How does a small helical protein hold on to a surface that is partly greasy and partly polar? The target here, a PTS EIIB type-2 domain-containing protein, posed that problem with a site built from helices and a neighbouring loop. Exposed hydrophobic side chains lay among glycines, a serine, glutamines and charged residues, and a binder had to cover the nonpolar patches without stranding polar groups away from water.

The target sequence: MAGIESKDIHKIVIACDAGMGSSVMLASQVRKQLKGEGIEVVHTPVNSIPGDADVVLCHAGLADRARASAPGVVLVPFQVFIGDPAVTRLIDTIKKGGTVDA

The starting design, an 83-residue minibinder: SNYGRDFRSNARDAIRFYKRQGLSAKEIFERLKTVLENMFGEEVKEEIEEAEEEVEKKGEEEAEEALYELVDKVANLIAKKEN

The two are predicted to dock like this:
């Protein structure tokens, strides 16, 4: 699918390398900003993305591994852990009830 | 867990990334301010206000230095809370 409607997003997974505190902080920030939207936000190793993930966030350096691990999932890569526009757009789109594109 | 060290590294990377994208120090500051308010609320209000004055009153190089000083101050606050 080229995208997913916000009403169908129930689980966002931040895919990471094991042991990265940066992904814990990003997951916490996204979870806080989406409070009240009824969306579960977790972080997992990139090799262990849950099958029920609706959207995967990952650093651009992990994108190929994330696609291999979860083929067909809506994947939103980002470049920086602090203030990346892709993450901001994702959050804003969800709050407006729009469609999140890969 | 070394959240202070991770924050410092990530914030410095973000500043460098935004500079390469052509953002001014003021534009970068606004992005940092938003993230810091979301992460820490009022705990970093004084540090944000100090950086804001520098960014508004100084030239680009000094404003950029103020961004890195803000990052350092926040990273130090995080490190103090970890212990």
């Amino acid at each position: 699918m080229a995208g997913i409607e916000s009403k169908d997003i129930h689980k966002i997974v931040i895919a990471c390398d094991a042991g990265m505190g940066s992904s814990v902080m990003l997951a916490s920030q996204v979870r806080k900003q989406l409070k009240g939207e009824g969306i579960e936000v977790v972080h997992t190793p990139v090799n262990s993305i849950p099958g029920d993930a609706d959207v995967v966030l990952c650093h651009a350096g992990l994108a190929d591994r994330a696609r291999a691990s979860a083929p067909g999932v809506v994947l939103v890569p980002f470049q920086v852990f602090i203030g990346d526009p892709a993450v901001t757009r994702l959050i804003d789109t969800i709050k407006k009830g729009g469609t999140v594109d890969a | 867990s070394n959240y202070g060290r991770d924050f410092r590294s990530n914030a410095r990377d973000a500043i460098r990334f935004y500079k390469r994208q052509g953002l001014s120090a003021k534009e970068i500051f606004e992005r940092l301010k938003t993230v810091l308010e979301n992460m820490f609320g009022e705990e970093v209000k004084e540090e944000i206000e100090e950086a804001e004055e520098e960014v508004e009153k100084k030239g680009e190089e000094e404003a950029e230095e103020a961004l890195y000083e803000l990052v350092d101050k926040v990273a130090n606050l995080i490190a103090k809370k970890e212990n």

Every structure and binding outcome described here was computed, and none was measured.

At the start, the binder's first helix did most of the touching. Its Y3 lay on target V24, F7 on M25 and I82, and N10 hydrogen-bonded to S22. Further along, A14, F17 and Y18 covered the target loop around V80. From the second helix, V35 met target I82, N38 reached K32 and Q33, and M39 rested on M25. Each trial was built on the running best and compared with it.

Trial 1 made the mutation D6V, and the modelled interaction got stronger. The aspartate, on the first helix, had only grazed target G21, S22 and M25, whereas valine settled against them. A compact nonpolar group probably suited this spot better than a carboxylate, which is costly to pull out of water. Binder Y18 lost its hydrogen bond to the backbone of target D84, but the design became the running best.

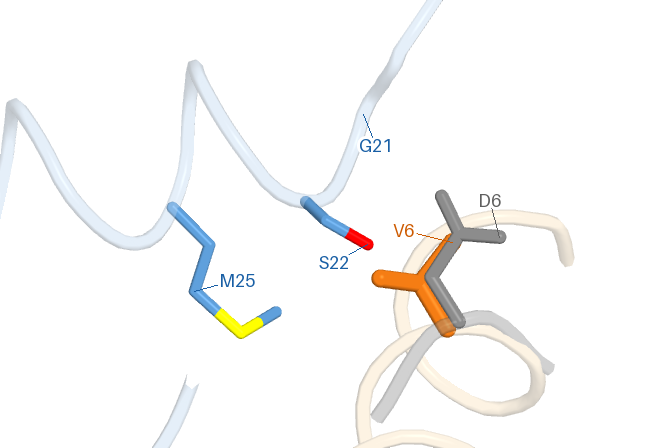
D6V beside target G21, S22 and M25, with the old side chain in gray, the new one in orange and target residues in blue. Only one of the repeated predictions is pictured each time, with dashes for its possible hydrogen bonds; some don't hold up in repeat predictions, and the text doesn't count them.

Trial 2 paired V6Y with N10V, and the predicted effect was strongly negative. Tyrosine at position 6 touched only target G21, giving up S22 and M25. Valine at position 10 still met F81 and I82 but could not hydrogen-bond to S22. Either loss could have mattered, and contacts gained by binder Y18 and R31 did not compensate. Both mutations were dropped.

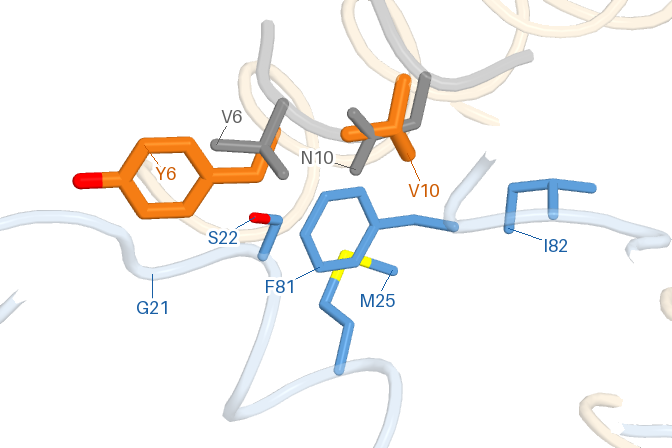
V6Y and N10V with target G21, S22, M25, F81 and I82.

With A11D in trial 3, the modelled interaction became much weaker. The alanine, also on the first helix, had just brushed target I82, and the variant could not be placed on the target with confidence. That left no new contacts to inspect, though a charge crowded against an isoleucine was a plausible cause. Alanine stayed.

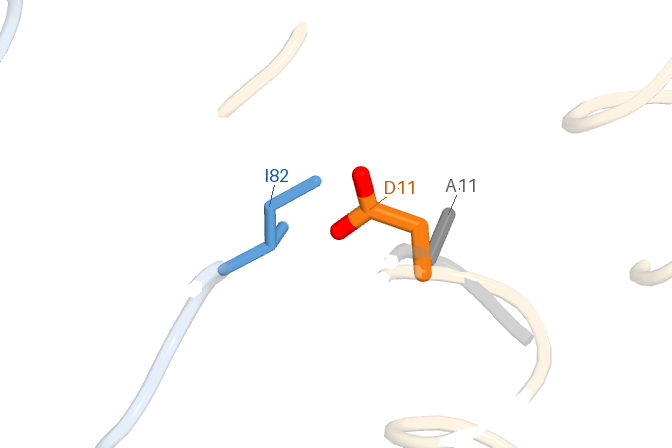
A11D near target I82, with the variant laid onto the earlier design's pose.

Trial 4 combined Y3M and N10E, to positive predicted effect. Binder Y3 had been only skimming target V24 and M25, and methionine made firmer contact with M25. Glutamate at position 10 kept the hydrogen bond to S22 and lay against S22, M25 and F81, though it left I82. Its extra carbon may have let it pack while still presenting a polar tip. The credit could not be divided, and both mutations entered the running best.

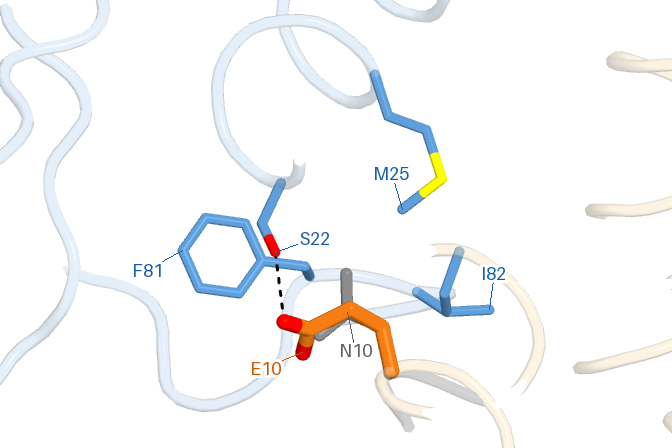
N10E among target S22, M25, F81 and I82.

F17A, in trial 5, weakened the modelled interaction. The binder's phenylalanine had covered target Q79 and V80, while alanine scarcely reached V80. The ring apparently supplied useful nonpolar surface at this end of the loop, and it was retained.

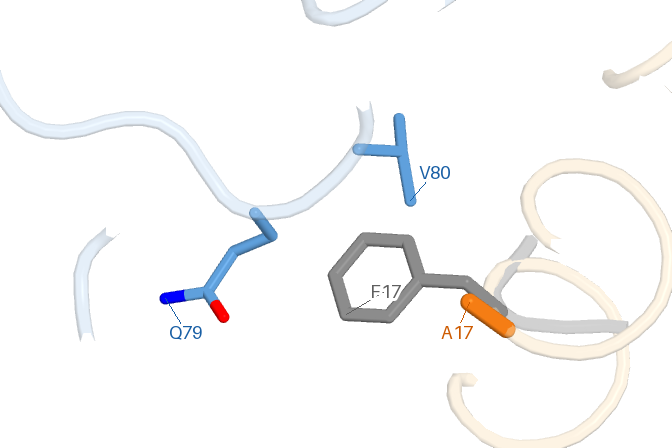
F17A next to target Q79 and V80.

Trial 6 introduced V35A on the second helix, and the modelled interaction got stronger. Valine and alanine alike made only glancing contact with target I82 and G83. Elsewhere, binder M39 gained I82, while A14 lost it and Y18 lost its hydrogen bond to the G83 backbone. The smaller residue may have let the helix settle differently, but these contacts did not clearly explain the gain. V35A was carried forward.

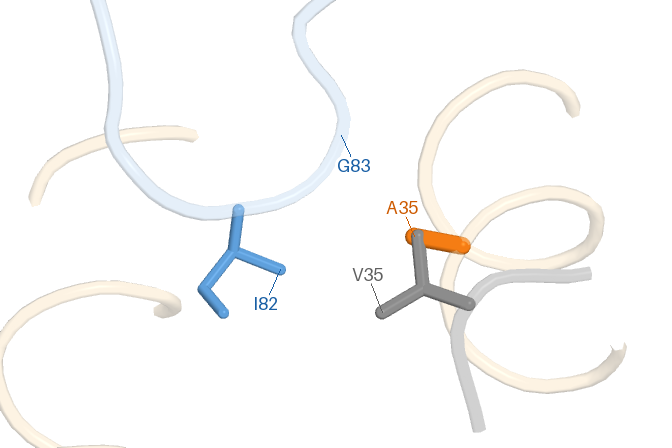
V35A facing target I82 and G83.

The predicted effect of Y18M in trial 7 was negative. Tyrosine had rested on target V80, but methionine found no lasting contact, although binder A14 regained I82. A flexible chain seemed a poor substitute for a flat, rigid ring against this loop, so the running best was unchanged.

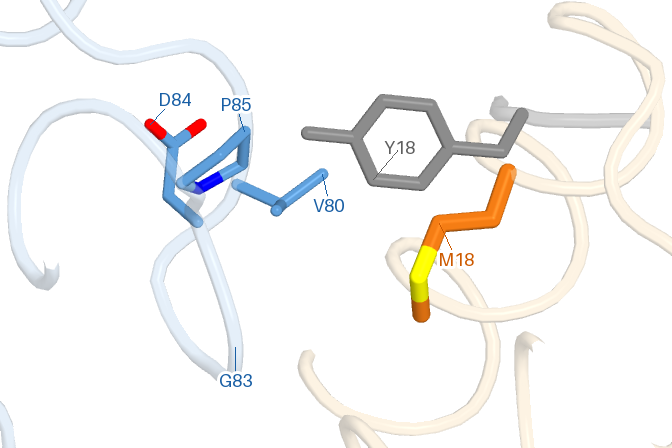
Y18M alongside target V80, G83, D84 and P85.

Trial 8 brought in E10K and A14R, and the modelled interaction weakened sharply. Binder E10 had been hydrogen-bonded to target S22, and A14 had sat on V80. With long, positively charged side chains at both positions, no reliable binding arrangement emerged. Crowding or buried charge could have been responsible, at either site. The pair was discarded.

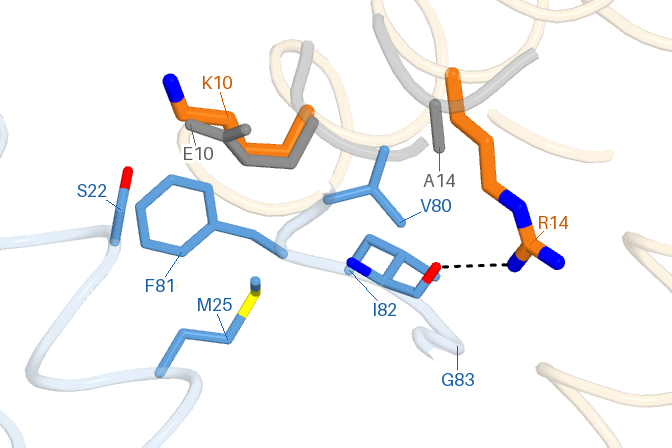
E10K and A14R with target S22, M25, V80, F81, I82 and G83.

Trial 9 tested K81L, and the predicted effect was neutral. This position lay on the binder's fourth helix, where neither lysine nor leucine made sustained contact with the target. The added hydrophobic surface presumably had nothing on the target to cover, and it was not adopted.

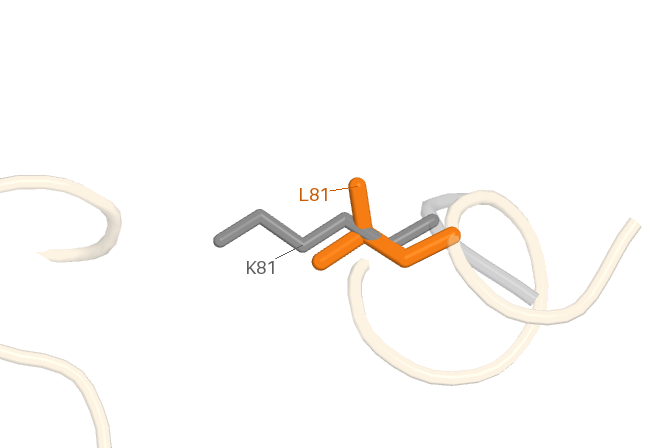
K81L on the binder, with no target residue close enough to draw.

E10F and F17H came together in trial 10, with a large negative predicted effect. Phenylalanine at position 10 touched target S22 and F81 but lost M25 and the hydrogen bond to S22. Histidine at position 17 kept the contacts with Q79 and V80, and binder A14 picked up I82. The contacts made position 10 the likelier culprit, although the more polar histidine could also have contributed. Neither mutation was kept.

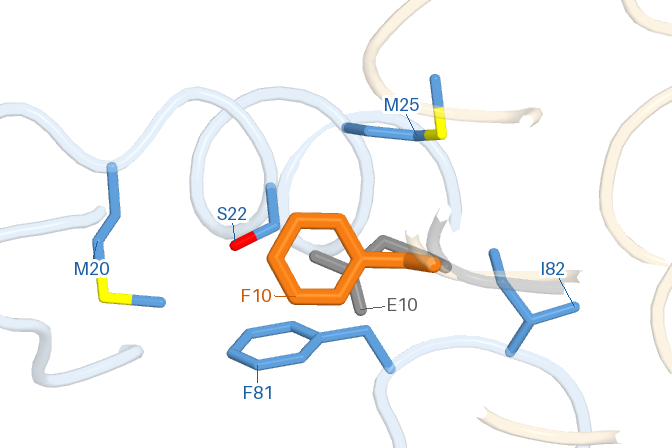
E10F surrounded by target M20, S22, M25, F81 and I82.

In trial 11, Y18F and N38A together strengthened the modelled interaction. Without the hydroxyl, the ring at position 18 kept target V80 and extended onto G83 and P85. Tyrosine's earlier hydrogen bonds to the loop had already gone, so there may have been little to lose. Alanine at position 38 touched Q33, as asparagine had. Binder R31 also gained target G83, while A11 lost I82. The broader ring contact was an appealing explanation, but neither mutation was tested alone. This became the running best.

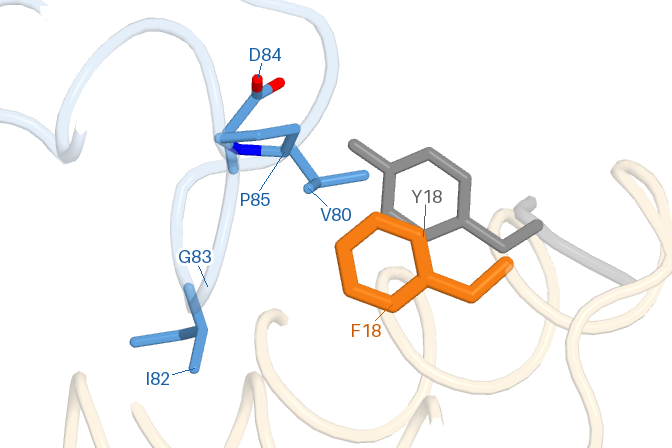
Y18F with target V80, I82, G83, D84 and P85.

Trial 12 made the single mutation E10Y, and the modelled interaction got far weaker. Tyrosine lay against target S22 and F81, but its hydroxyl did not take over the hydrogen bond to S22. Both position 10 and binder V6 lost contact with M25. This isolated the position that trials 2, 8 and 10 had changed along with others, and suggested that it needed a polar group at the right distance from the serine. Glutamate remained.

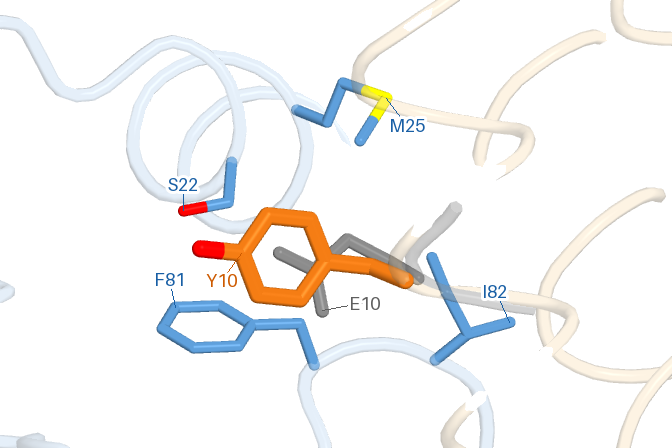
E10Y near target S22, M25, F81 and I82.

F18M had a negative predicted effect in trial 13. Where phenylalanine had spanned target V80, G83 and P85, methionine merely brushed I82 and G83. Contacts shifted elsewhere too: binder V6 lost M25, R31 lost G83, and A38 traded Q33 for K32, while M3 gained G21 and A35 gained Q29. As in trial 7, the loop appeared to prefer a ring, and F18 was kept.

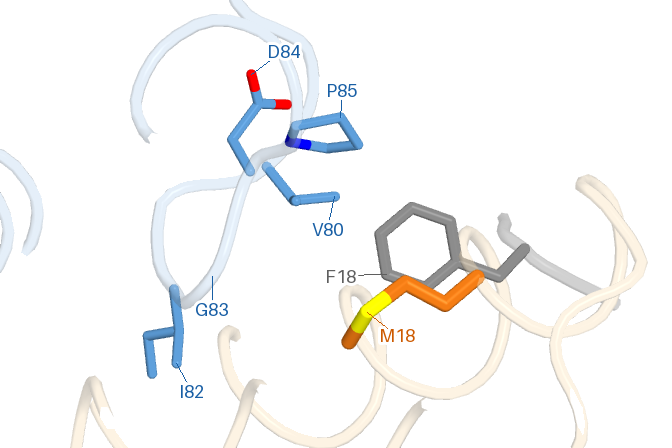
F18M beside target V80, I82, G83, D84 and P85.

Trial 14 joined S9A with M39L and left the modelled interaction about the same. Binder position 9 had no steady partner on the target in either form. Leucine at position 39 preserved the contacts with target M25 and Q29 and the backbone hydrogen bond to K32, but did not reach I82. Binder A38 gained Q29. The running best stood.

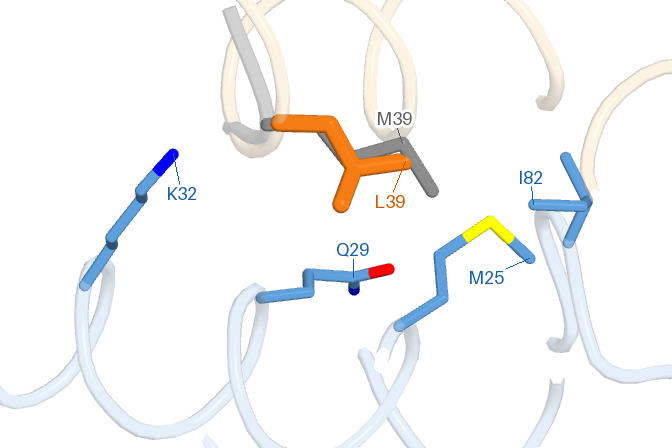
M39L with target M25, Q29, K32 and I82.

After A38Y in trial 15, the modelled interaction was weaker. Tyrosine kept the alanine's contact with target Q33 and added a hydrogen bond to D92, so the contacts alone did not account for the decline. An exposed hydrogen bond competes with water and can be worth little, perhaps less than the cost of fitting in a ring. The mutation was set aside.

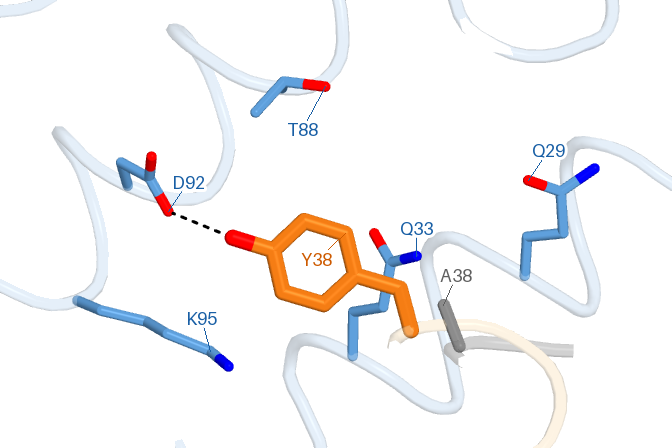
A38Y among target Q29, Q33, T88, D92 and K95.

Trial 16 coupled E10D with M39L, and the predicted effect was roughly neutral. The shorter aspartate still hydrogen-bonded to target S22 and touched F81, although it no longer packed against S22 or M25. Binder V6 also lost M25, and L39 again lacked I82. That so much packing could go with little consequence suggested that the hydrogen bond was position 10's main contribution. Neither mutation was taken up.

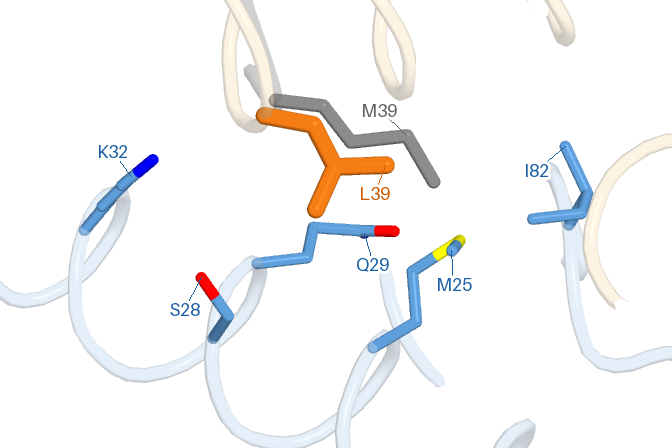
M39L near target M25, S28, Q29, K32 and I82.

M39L on its own, in trial 17, made no appreciable difference to the modelled interaction. Leucine once more held target M25, Q29 and the backbone hydrogen bond to K32 while giving up I82. Either hydrophobic side chain seemed adequate, which also implied that S9A and E10D had been close to neutral. Methionine stayed.

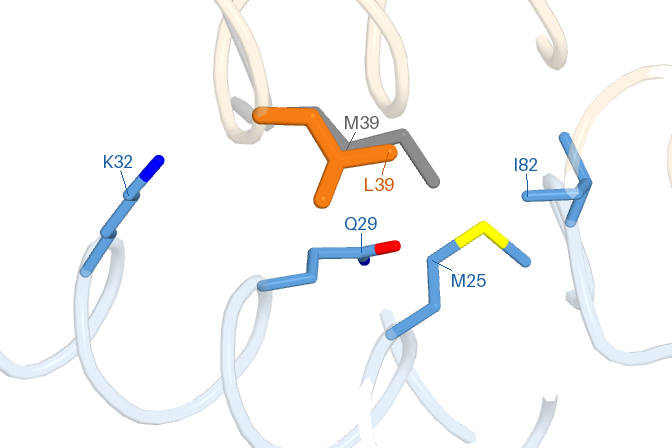
M39L beside target M25, Q29, K32 and I82.

Trial 18 combined A14W and A38Y, and the predicted effect was heavily negative. Binder A14 had nestled against target V80 and I82, and A38 against Q33, but the variant had no trustworthy placement. A38Y alone had done less harm, so tryptophan probably added to the damage by overfilling a tight space. Both mutations were rejected.

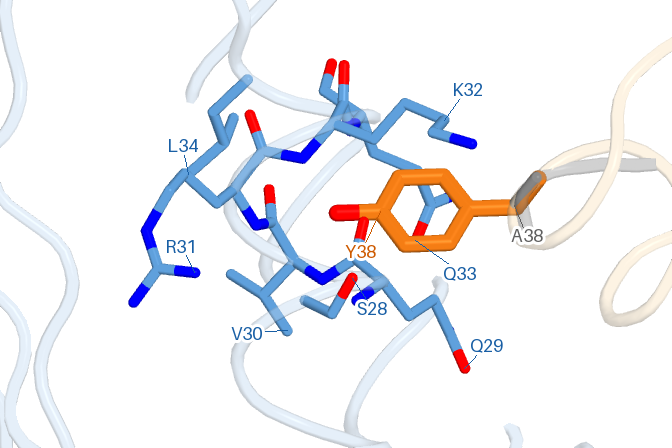
A38Y by target Q29, K32 and Q33, with the variant laid onto the earlier design's pose.

The overall best was the design from trial 11, carrying Y3M, D6V, N10E, Y18F, V35A and N38A. Its modelled interaction was far stronger than that of the starting design, and its interface was predicted with confidence.

The final sequence: SNMGRVFRSEARDAIRFFKRQGLSAKEIFERLKTALEAMFGEEVKEEIEEAEEEVEKKGEEEAEEALYELVDKVANLIAKKEN

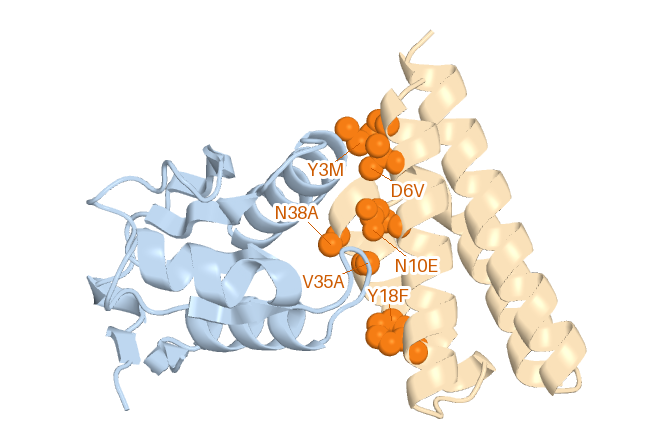
The whole final complex, with the target in pale blue, the binder in pale orange and side chains that differ from the start as orange spheres.

For this target, the predictions favored a mostly hydrophobic binding face with a well-placed polar anchor. That anchor was binder position 10, where glutamate, aspartate or asparagine could hydrogen-bond to target S22. Around it, a compact valine at position 6 fitted against target G21, S22 and M25, while M3 and F7 covered V24, M25 and I82 between them, although F7 was never varied. Along the target loop, the models preferred aromatic rings at binder positions 17 and 18, over Q79, V80, G83 and P85. On the second helix, alanines at 35 and 38 served well, with methionine or leucine at 39 lying on target M25 and Q29.

The predictions went against a ring at position 10, a charge at 11, trimming 17 to alanine, methionine at 18 and tyrosine at 38. Large side chains at 6 and 14 also looked unfavorable, though they were only tried alongside other mutations. The favored pattern was to keep the bond to target S22, stay small where the binder's helices pressed close, and place flat rings over the loop.